An antibody Fv against a heavy-metal-associated domain-containing protein

The surface this antibody covers is mostly loops, with neighbouring stretches of helix, and it mixes acidic and basic side chains with small nonpolar ones. It belongs to a heavy-metal-associated domain-containing protein from Bacteroidota.

Target sequence: MRSVKKSATMAIAIVTFLAFTAFTNYKTETVKIQTSAVCGSCESTLKTALSKVDGIKSVSLNVDNAVLTVKYDSKQADTDKIRKAISLAGYDADDVKADPTAYENLHSCCKKDAVH

Starting binder: VH: QVQLTESGPGLVAPSQSLSITCTVSGFSLTSVDIHWVRQPPGKGLEWLVVITWRGTPFYNSALKSRLSISKDNSKSQVFLKMNSLQTDDTAMYYCARLDADNYWGQGTTLTVSS VL: DIELTQSPATLSVTPGDSVSLSCRASQSIGEHLHWYQQKSHESPRLLIKYAKKLESGIPSRFSGSGSGTDFTLSINSVETEDFGMYFCQQDYRYPSTFGGGTKLEIK

Modelled complex:
């Protein structure tokens, strides 16, 4: 009887604690950003640029459609910072235009008029 | 040798639709964004819409419900449509490249009058 | 949308004067601000790109300054050919926007 009551009380406390910690903790967010990337080497450039932004968890480029998938800690980063970092790497990021100096410094295979 | 040329109806009745074409040469539509800008007589420039090199449109927020844009990369043509014309849509309409290389068409006049 | 506010609306000057035209953005646009000149019955002509870079073929009496939200076009010793309309434009993000313009006219 006492053993079963202690087990039930501990189980209820564990469940409420886990729900509370999951609800009150920060969460990893995912954003998909349309970029001007045109080749596979663009992923390395974008990964390097985003590695300098605090809170970035993962970066993946779909070369076929130029969509960048970014997982990030919403307490440290936001989508505006991510789009700005992509722009400063020389790529368009949705409605944010590439920084022109960074774009000009891209390898020719990474520019919009490149042949693939 | 870069050239943009607008072609439109000139005169249209109120409530009708505008259809204008920008024909480009000297570059490929697959590598540049093309913009539409208008200017009412004696007034400033109003940016209307862009179609990106990938074909994604972005619209002036106040006009979004009346505008559409498309392009045919193989014909080197960009198509602008504006519905429900009013007399205050009377303007010069330009297509342009507004990237690091800046080129404007000479414009086409639209008059909206009954 | 990012609003651009140009001032003054009209600027009356004598040839030889030096002038400054203001453009203010409603939010930071970095250096993604461009200046155009437009004379009667002509398409706009790019003068300054990216806040400070003089376009090829534009006289050196034109210069641009600023970043973020506050931008200035300066004309050192205005010439008679400089009278007309001046517009700023941002392309930091779409929708792109133009300022309302400044008319530079002879006094």

Every effect described here comes from comparing modelled interfaces, so structures and outcomes alike are computed, not measured. Binder residues are marked HC for the heavy chain or LC for the light chain, and unmarked residues are the target's. Numbering runs sequentially along each chain. Each mutant is made from, and compared with, the best design so far, called the reference.

Would you expect LC Arg93Gln to help the starting binder engage the target?

Result: No, it should hinder engagement greatly. In CDR-L3, LC Arg93 forms salt bridges with Asp80 and Asp95 and rests against Asp95 and Val96, despite the like charge of nearby Arg83. With glutamine, the binder cannot be placed reliably. The likely reason is that a neutral amide cannot replace the charge pairing.

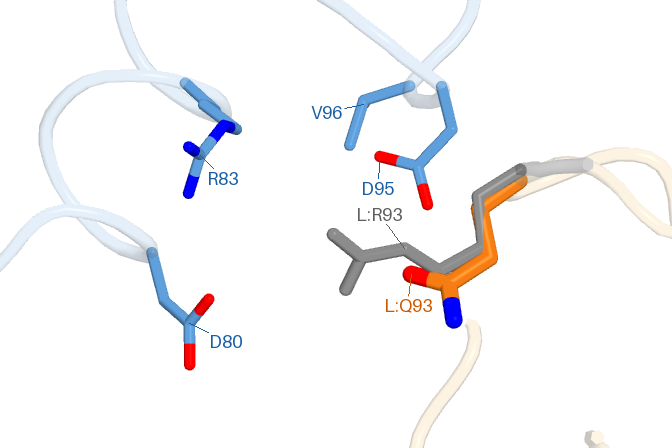
LC Arg93Gln beside Asp80, Arg83, Asp95 and Val96, with the old side chain gray, the new one orange and target residues blue. Here and below, any dashes link polar atoms that lie close in one sampled model; the text goes by what most predictions agree on, which may be fewer bonds.

After HC Arg54Phe and LC Tyr50Phe, is the binder predicted to bind more or less avidly?

Result: Apparently neither, so the reference stays. In CDR-H2, HC Arg54 hydrogen-bonds to the backbone of Ala37, whereas phenylalanine lies against Gln34 and Ala66, perhaps an even trade. In CDR-L2, the ring at LC position 50 meets Pro100 with or without its hydroxyl.

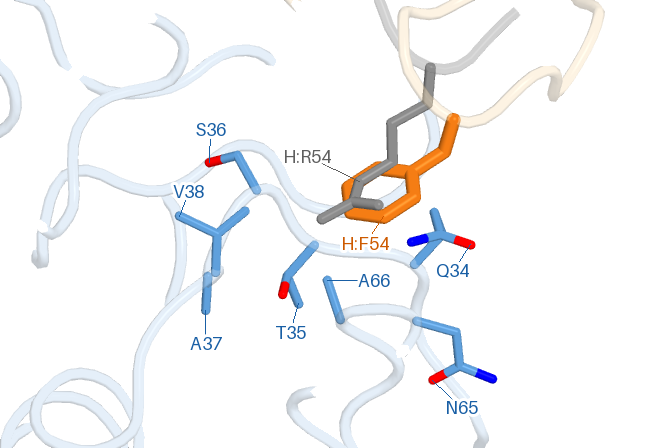
HC Arg54Phe with target residues Gln34 to Val38, Asn65 and Ala66.

Is the LC Tyr92Lys mutant a better binder than the reference?

Result: No, they are predicted to be on par, and the change is not kept. Lysine gives up the tyrosine's contact with Val96 but retains the hydrogen bond to Lys97. That bond joins backbone to backbone, which may explain why such a different side chain is tolerated in this CDR-L3 position.

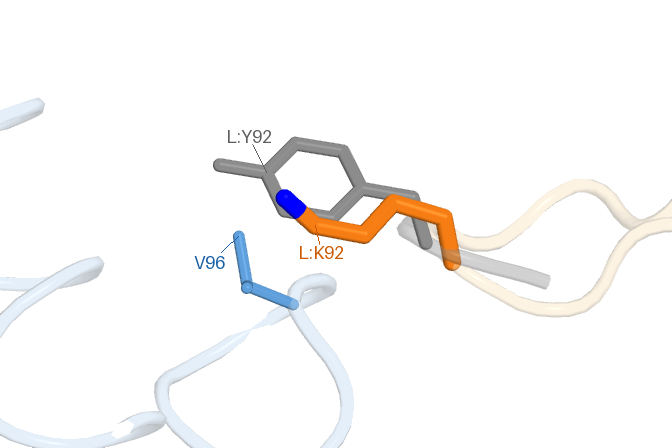
LC Tyr92Lys next to the target's Val96.

Is predicted binding worse or better with LC Arg93Tyr and LC Tyr94Ser?

Result: Far worse, and no dependable bound arrangement emerges. In the reference, LC Tyr94 lies against Lys97 and hydrogen-bonds to it, while its backbone bonds to that of Asp95. The mutant removes both this ring and the charge of LC Arg93. Losing the arginine may be enough, judging from LC Arg93Gln, but the serine's share is unknown.

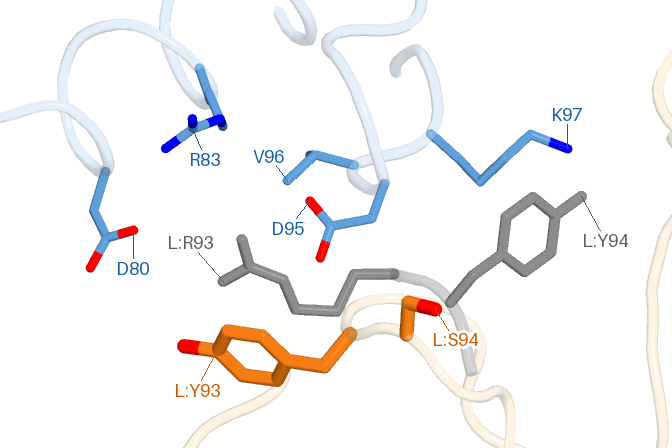
LC Arg93Tyr and LC Tyr94Ser laid onto the reference's pose, near Asp80, Arg83 and Asp95 to Lys97.

Would you expect HC Phe58Leu with LC Tyr94Phe to help the binder engage?

Result: No, the pair should hinder engagement. HC Phe58, in CDR-H2, sits against Asp95, while leucine only grazes Asp94. LC Phe94 keeps the backbone bond to Asp95 and leans on that residue, but loses the hydrogen bond and packing with Lys97. Elsewhere, HC Asp33 gains a salt bridge to Lys112 while nearing the like-charged Asp92. Either change could account for the decline.

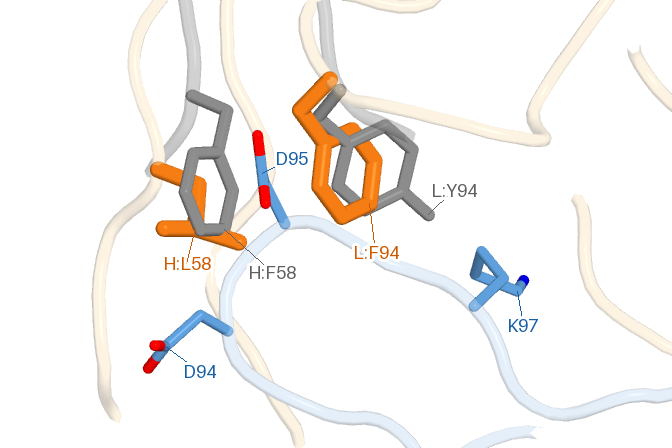
LC Tyr94Phe and HC Phe58Leu around Asp94, Asp95 and Lys97.

After LC Gly30Asp and LC Tyr92Gln, does the binder hold the target more or less avidly?

Result: More avidly, by prediction, and this mutant becomes the reference. LC Gly30, in CDR-L1, has no lasting contact with the target, but aspartate reaches Lys84 on a helix and forms a salt bridge. LC Gln92 lets go of Val96 and keeps the backbone bond to Lys97. The new charge pair is a plausible explanation, though neither change is tested alone and the credit belongs to both together.

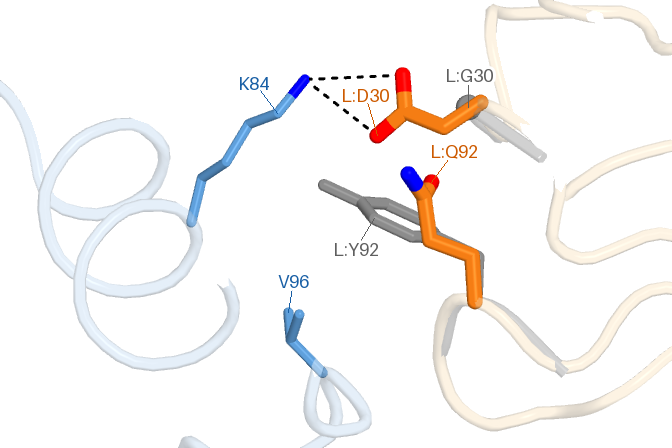
LC Tyr92Gln and LC Gly30Asp with the target's Lys84 and Val96.

Does HC Arg54Gly make a better binder than this new reference?

Result: No, it is predicted to be a poorer one. The hydrogen bond to the Ala37 backbone disappears, and glycine makes no steady contact in its place. Unlike the earlier phenylalanine, it has no side chain to offer, and it may also loosen CDR-H2.

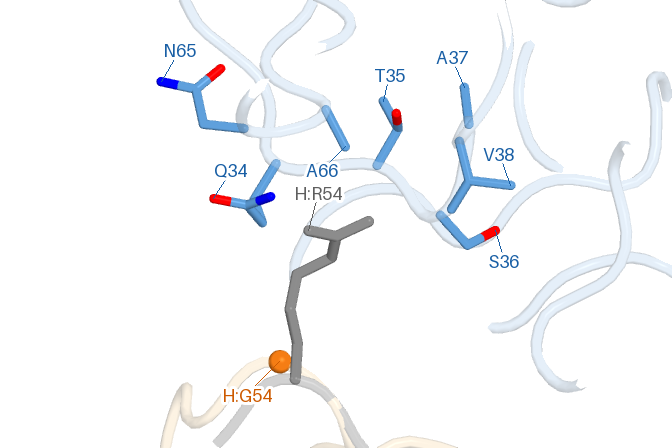
HC Arg54Gly beside Gln34 to Val38, Asn65 and Ala66.

Is modelled binding worse or better with HC Phe58His?

Result: Worse. Where phenylalanine presses against Asp95, histidine only brushes Asp94 and Asp95, and a new salt bridge from HC Asp33 to Lys112 does not make up the difference. Together with the leucine mutant, this suggests that a broad phenyl ring fits here better than a smaller group, even beside acidic residues.

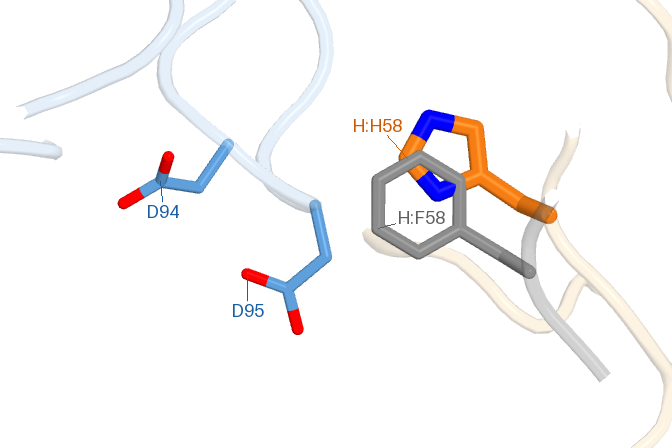
HC Phe58His near the target's Asp94 and Asp95.

Would you expect HC Phe58Pro with LC Tyr50Ser to aid engagement?

Result: No, they should hinder it severely, and the binder has no trustworthy placement on the target. The changes remove the aromatic rings that cover Asp95 and Pro100, and proline may also distort the local backbone. Their separate costs cannot be told apart.

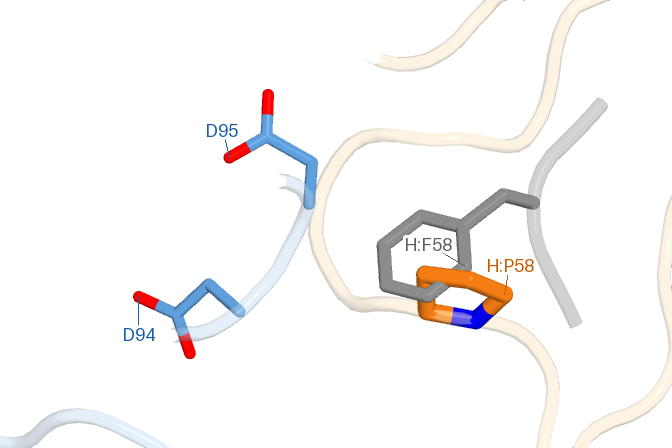
HC Phe58Pro laid onto the reference's pose, with Asp94 and Asp95.

After HC Arg54Leu, is binding expected to be more or less avid?

Result: Neither, it seems, and the reference keeps its arginine. Leucine loses the bond to Ala37 and makes only glancing contact with Gln34 and Thr35. Since leucine and phenylalanine are tolerated and glycine is not, HC position 54 appears to need some bulk more than a charge or that particular bond.

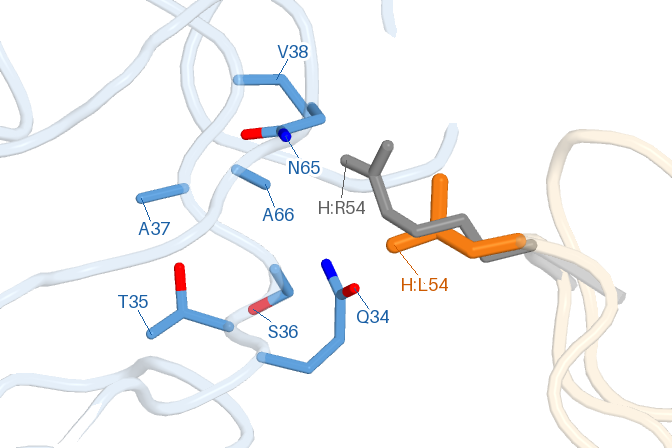
HC Arg54Leu alongside Gln34 to Val38, Asn65 and Ala66.

Is the HC Trp53Phe version a better binder than the reference?

Result: Yes, it is predicted to be better, and it becomes the reference. This CDR-H2 phenylalanine touches Ser36, Val38 and Lys112, just as tryptophan does. Around it, HC Arg54 gains contact with Ala66 and LC Tyr94 with Asp95, although HC Asp33 comes close to the like-charged Asp92. The smaller ring may let the binder settle more snugly, since its own partners do not explain the gain.

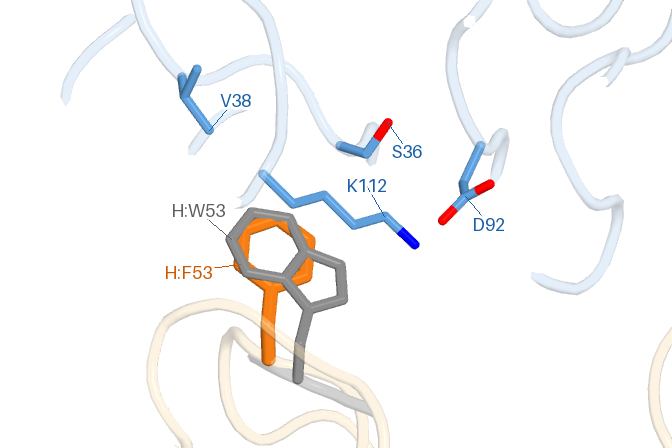
HC Trp53Phe among Ser36, Val38, Asp92 and Lys112.

Is computed binding worse or better with LC His32Asp?

Result: Far worse, with no reliable model of the complex. LC His32, in CDR-L1, only skims Lys97, Ala98, Asp99 and Pro100, so its contacts give little warning of such a loss. A negative charge near Asp99 may be unwelcome, or the histidine may help shape this part of the binding site.

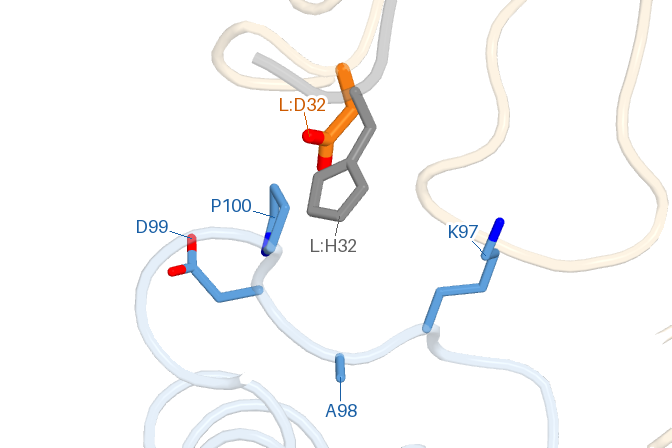
LC His32Asp beside Lys97, Ala98, Asp99 and Pro100.

Would you expect HC Thr30Ile to help this binder engage the target?

Result: Yes, it should help, and the change joins the reference. HC Thr30, in CDR-H1, hydrogen-bonds to His116, whereas isoleucine nestles against both Val115 and His116 at the end of the target chain. The added nonpolar contact seems to outweigh the loss of that bond and of the packing between HC Ser31 and Asp113.

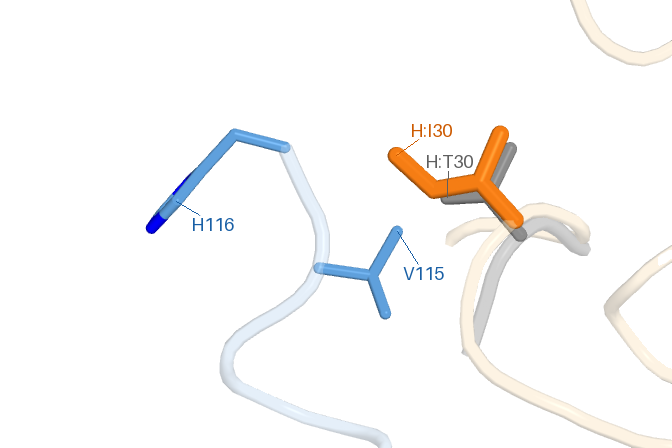
HC Thr30Ile with the target's Val115 and His116.

After LC His32Met, does the binder bind more or less avidly?

Result: Much less avidly, according to the prediction. Methionine rests on Pro100 and LC Tyr94 regains a hydrogen bond to Lys97, but HC Asp33, in CDR-H1, loses its salt bridge to that lysine. Since both an acidic and a nonpolar replacement fare badly, histidine probably has a specific role, perhaps in maintaining the arrangement around Lys97.

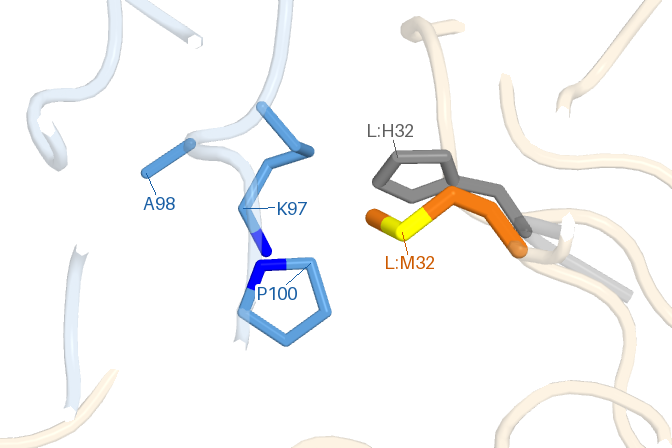
LC His32Met near Lys97, Ala98 and Pro100.

Does HC Ser31Asp give a better binder than the reference?

Result: No, it is predicted to be far poorer. This CDR-H1 serine lightly touches Lys112 and Asp113, and aspartate does the same while also grazing His116. Next door, however, HC Ile30 loses its hold on Val115 and His116. Repulsion between the new carboxylate and Asp113 could be what disturbs the fit.

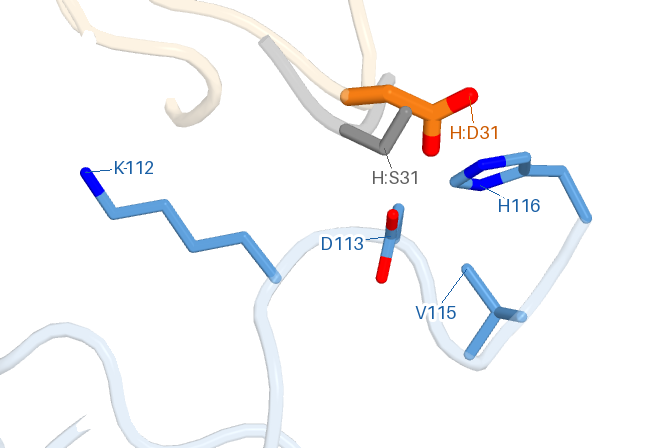
HC Ser31Asp with Lys112, Asp113, Val115 and His116.

Is predicted binding worse or better with HC Ile34Val and LC His32Met together?

Result: Worse, so the reference stands. HC position 34, in CDR-H1, makes no persistent target contact with either side chain. As before, LC Met32 meets Pro100, LC Tyr94 bonds to Lys97, and the salt bridge from HC Asp33 to Lys97 is lost. The decline is smaller than with methionine alone, so valine may soften it, but the contacts do not show how.

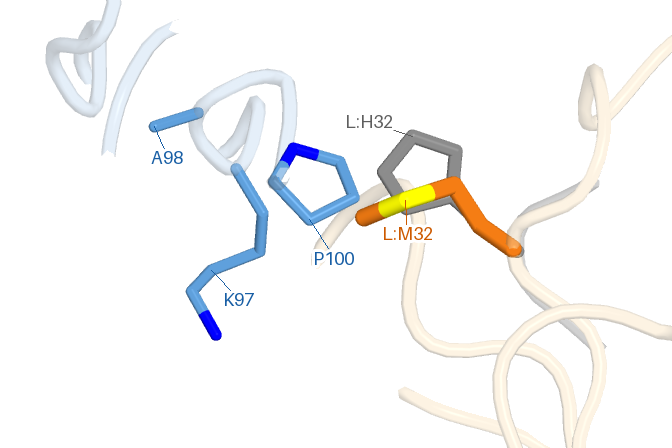
LC His32Met in the double mutant, with Lys97, Ala98 and Pro100.

The best design overall carries HC Thr30Ile, HC Trp53Phe, LC Gly30Asp and LC Tyr92Gln. It is predicted to bind far better than the starting binder, and its interface is modelled with confidence.

Final binder: VH: QVQLTESGPGLVAPSQSLSITCTVSGFSLISVDIHWVRQPPGKGLEWLVVITFRGTPFYNSALKSRLSISKDNSKSQVFLKMNSLQTDDTAMYYCARLDADNYWGQGTTLTVSS VL: DIELTQSPATLSVTPGDSVSLSCRASQSIDEHLHWYQQKSHESPRLLIKYAKKLESGIPSRFSGSGSGTDFTLSINSVETEDFGMYFCQQDQRYPSTFGGGTKLEIK

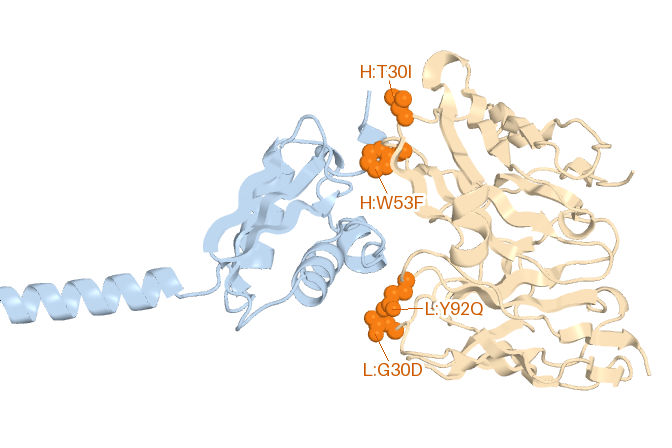
The whole final complex, with the target pale blue, the binder pale orange and the side chains that differ from the start as orange spheres.

For this target, the predictions favor charges matched to their local partners: LC Arg93 with Asp80 and Asp95, and HC Asp33 with Lys97 and Lys112. LC Asp30 adds a bridge to Lys84, though its benefit is seen only alongside LC Gln92. CDR-L3 also holds Lys97 and Asp95 through the backbone of LC positions 92 and 94. The first accepts varied side chains, while tyrosine is the safer choice at the second, where replacements are tested only with other changes.

Around these polar contacts, the predictions favor well-fitted nonpolar groups: isoleucine at HC 30 against Val115 and His116, phenylalanine at HC 53 against Ser36, Val38 and Lys112, and phenylalanine at HC 58 over Asp94 and Asp95. An aromatic ring at LC 50 appears to suit Pro100, and HC 54 seems mainly to need bulk. They disfavor removing the charge at LC 93, shrinking HC 58, placing glycine at HC 54, putting aspartate at HC 31 near Asp113, and replacing LC His32, however light its contact with the target looks.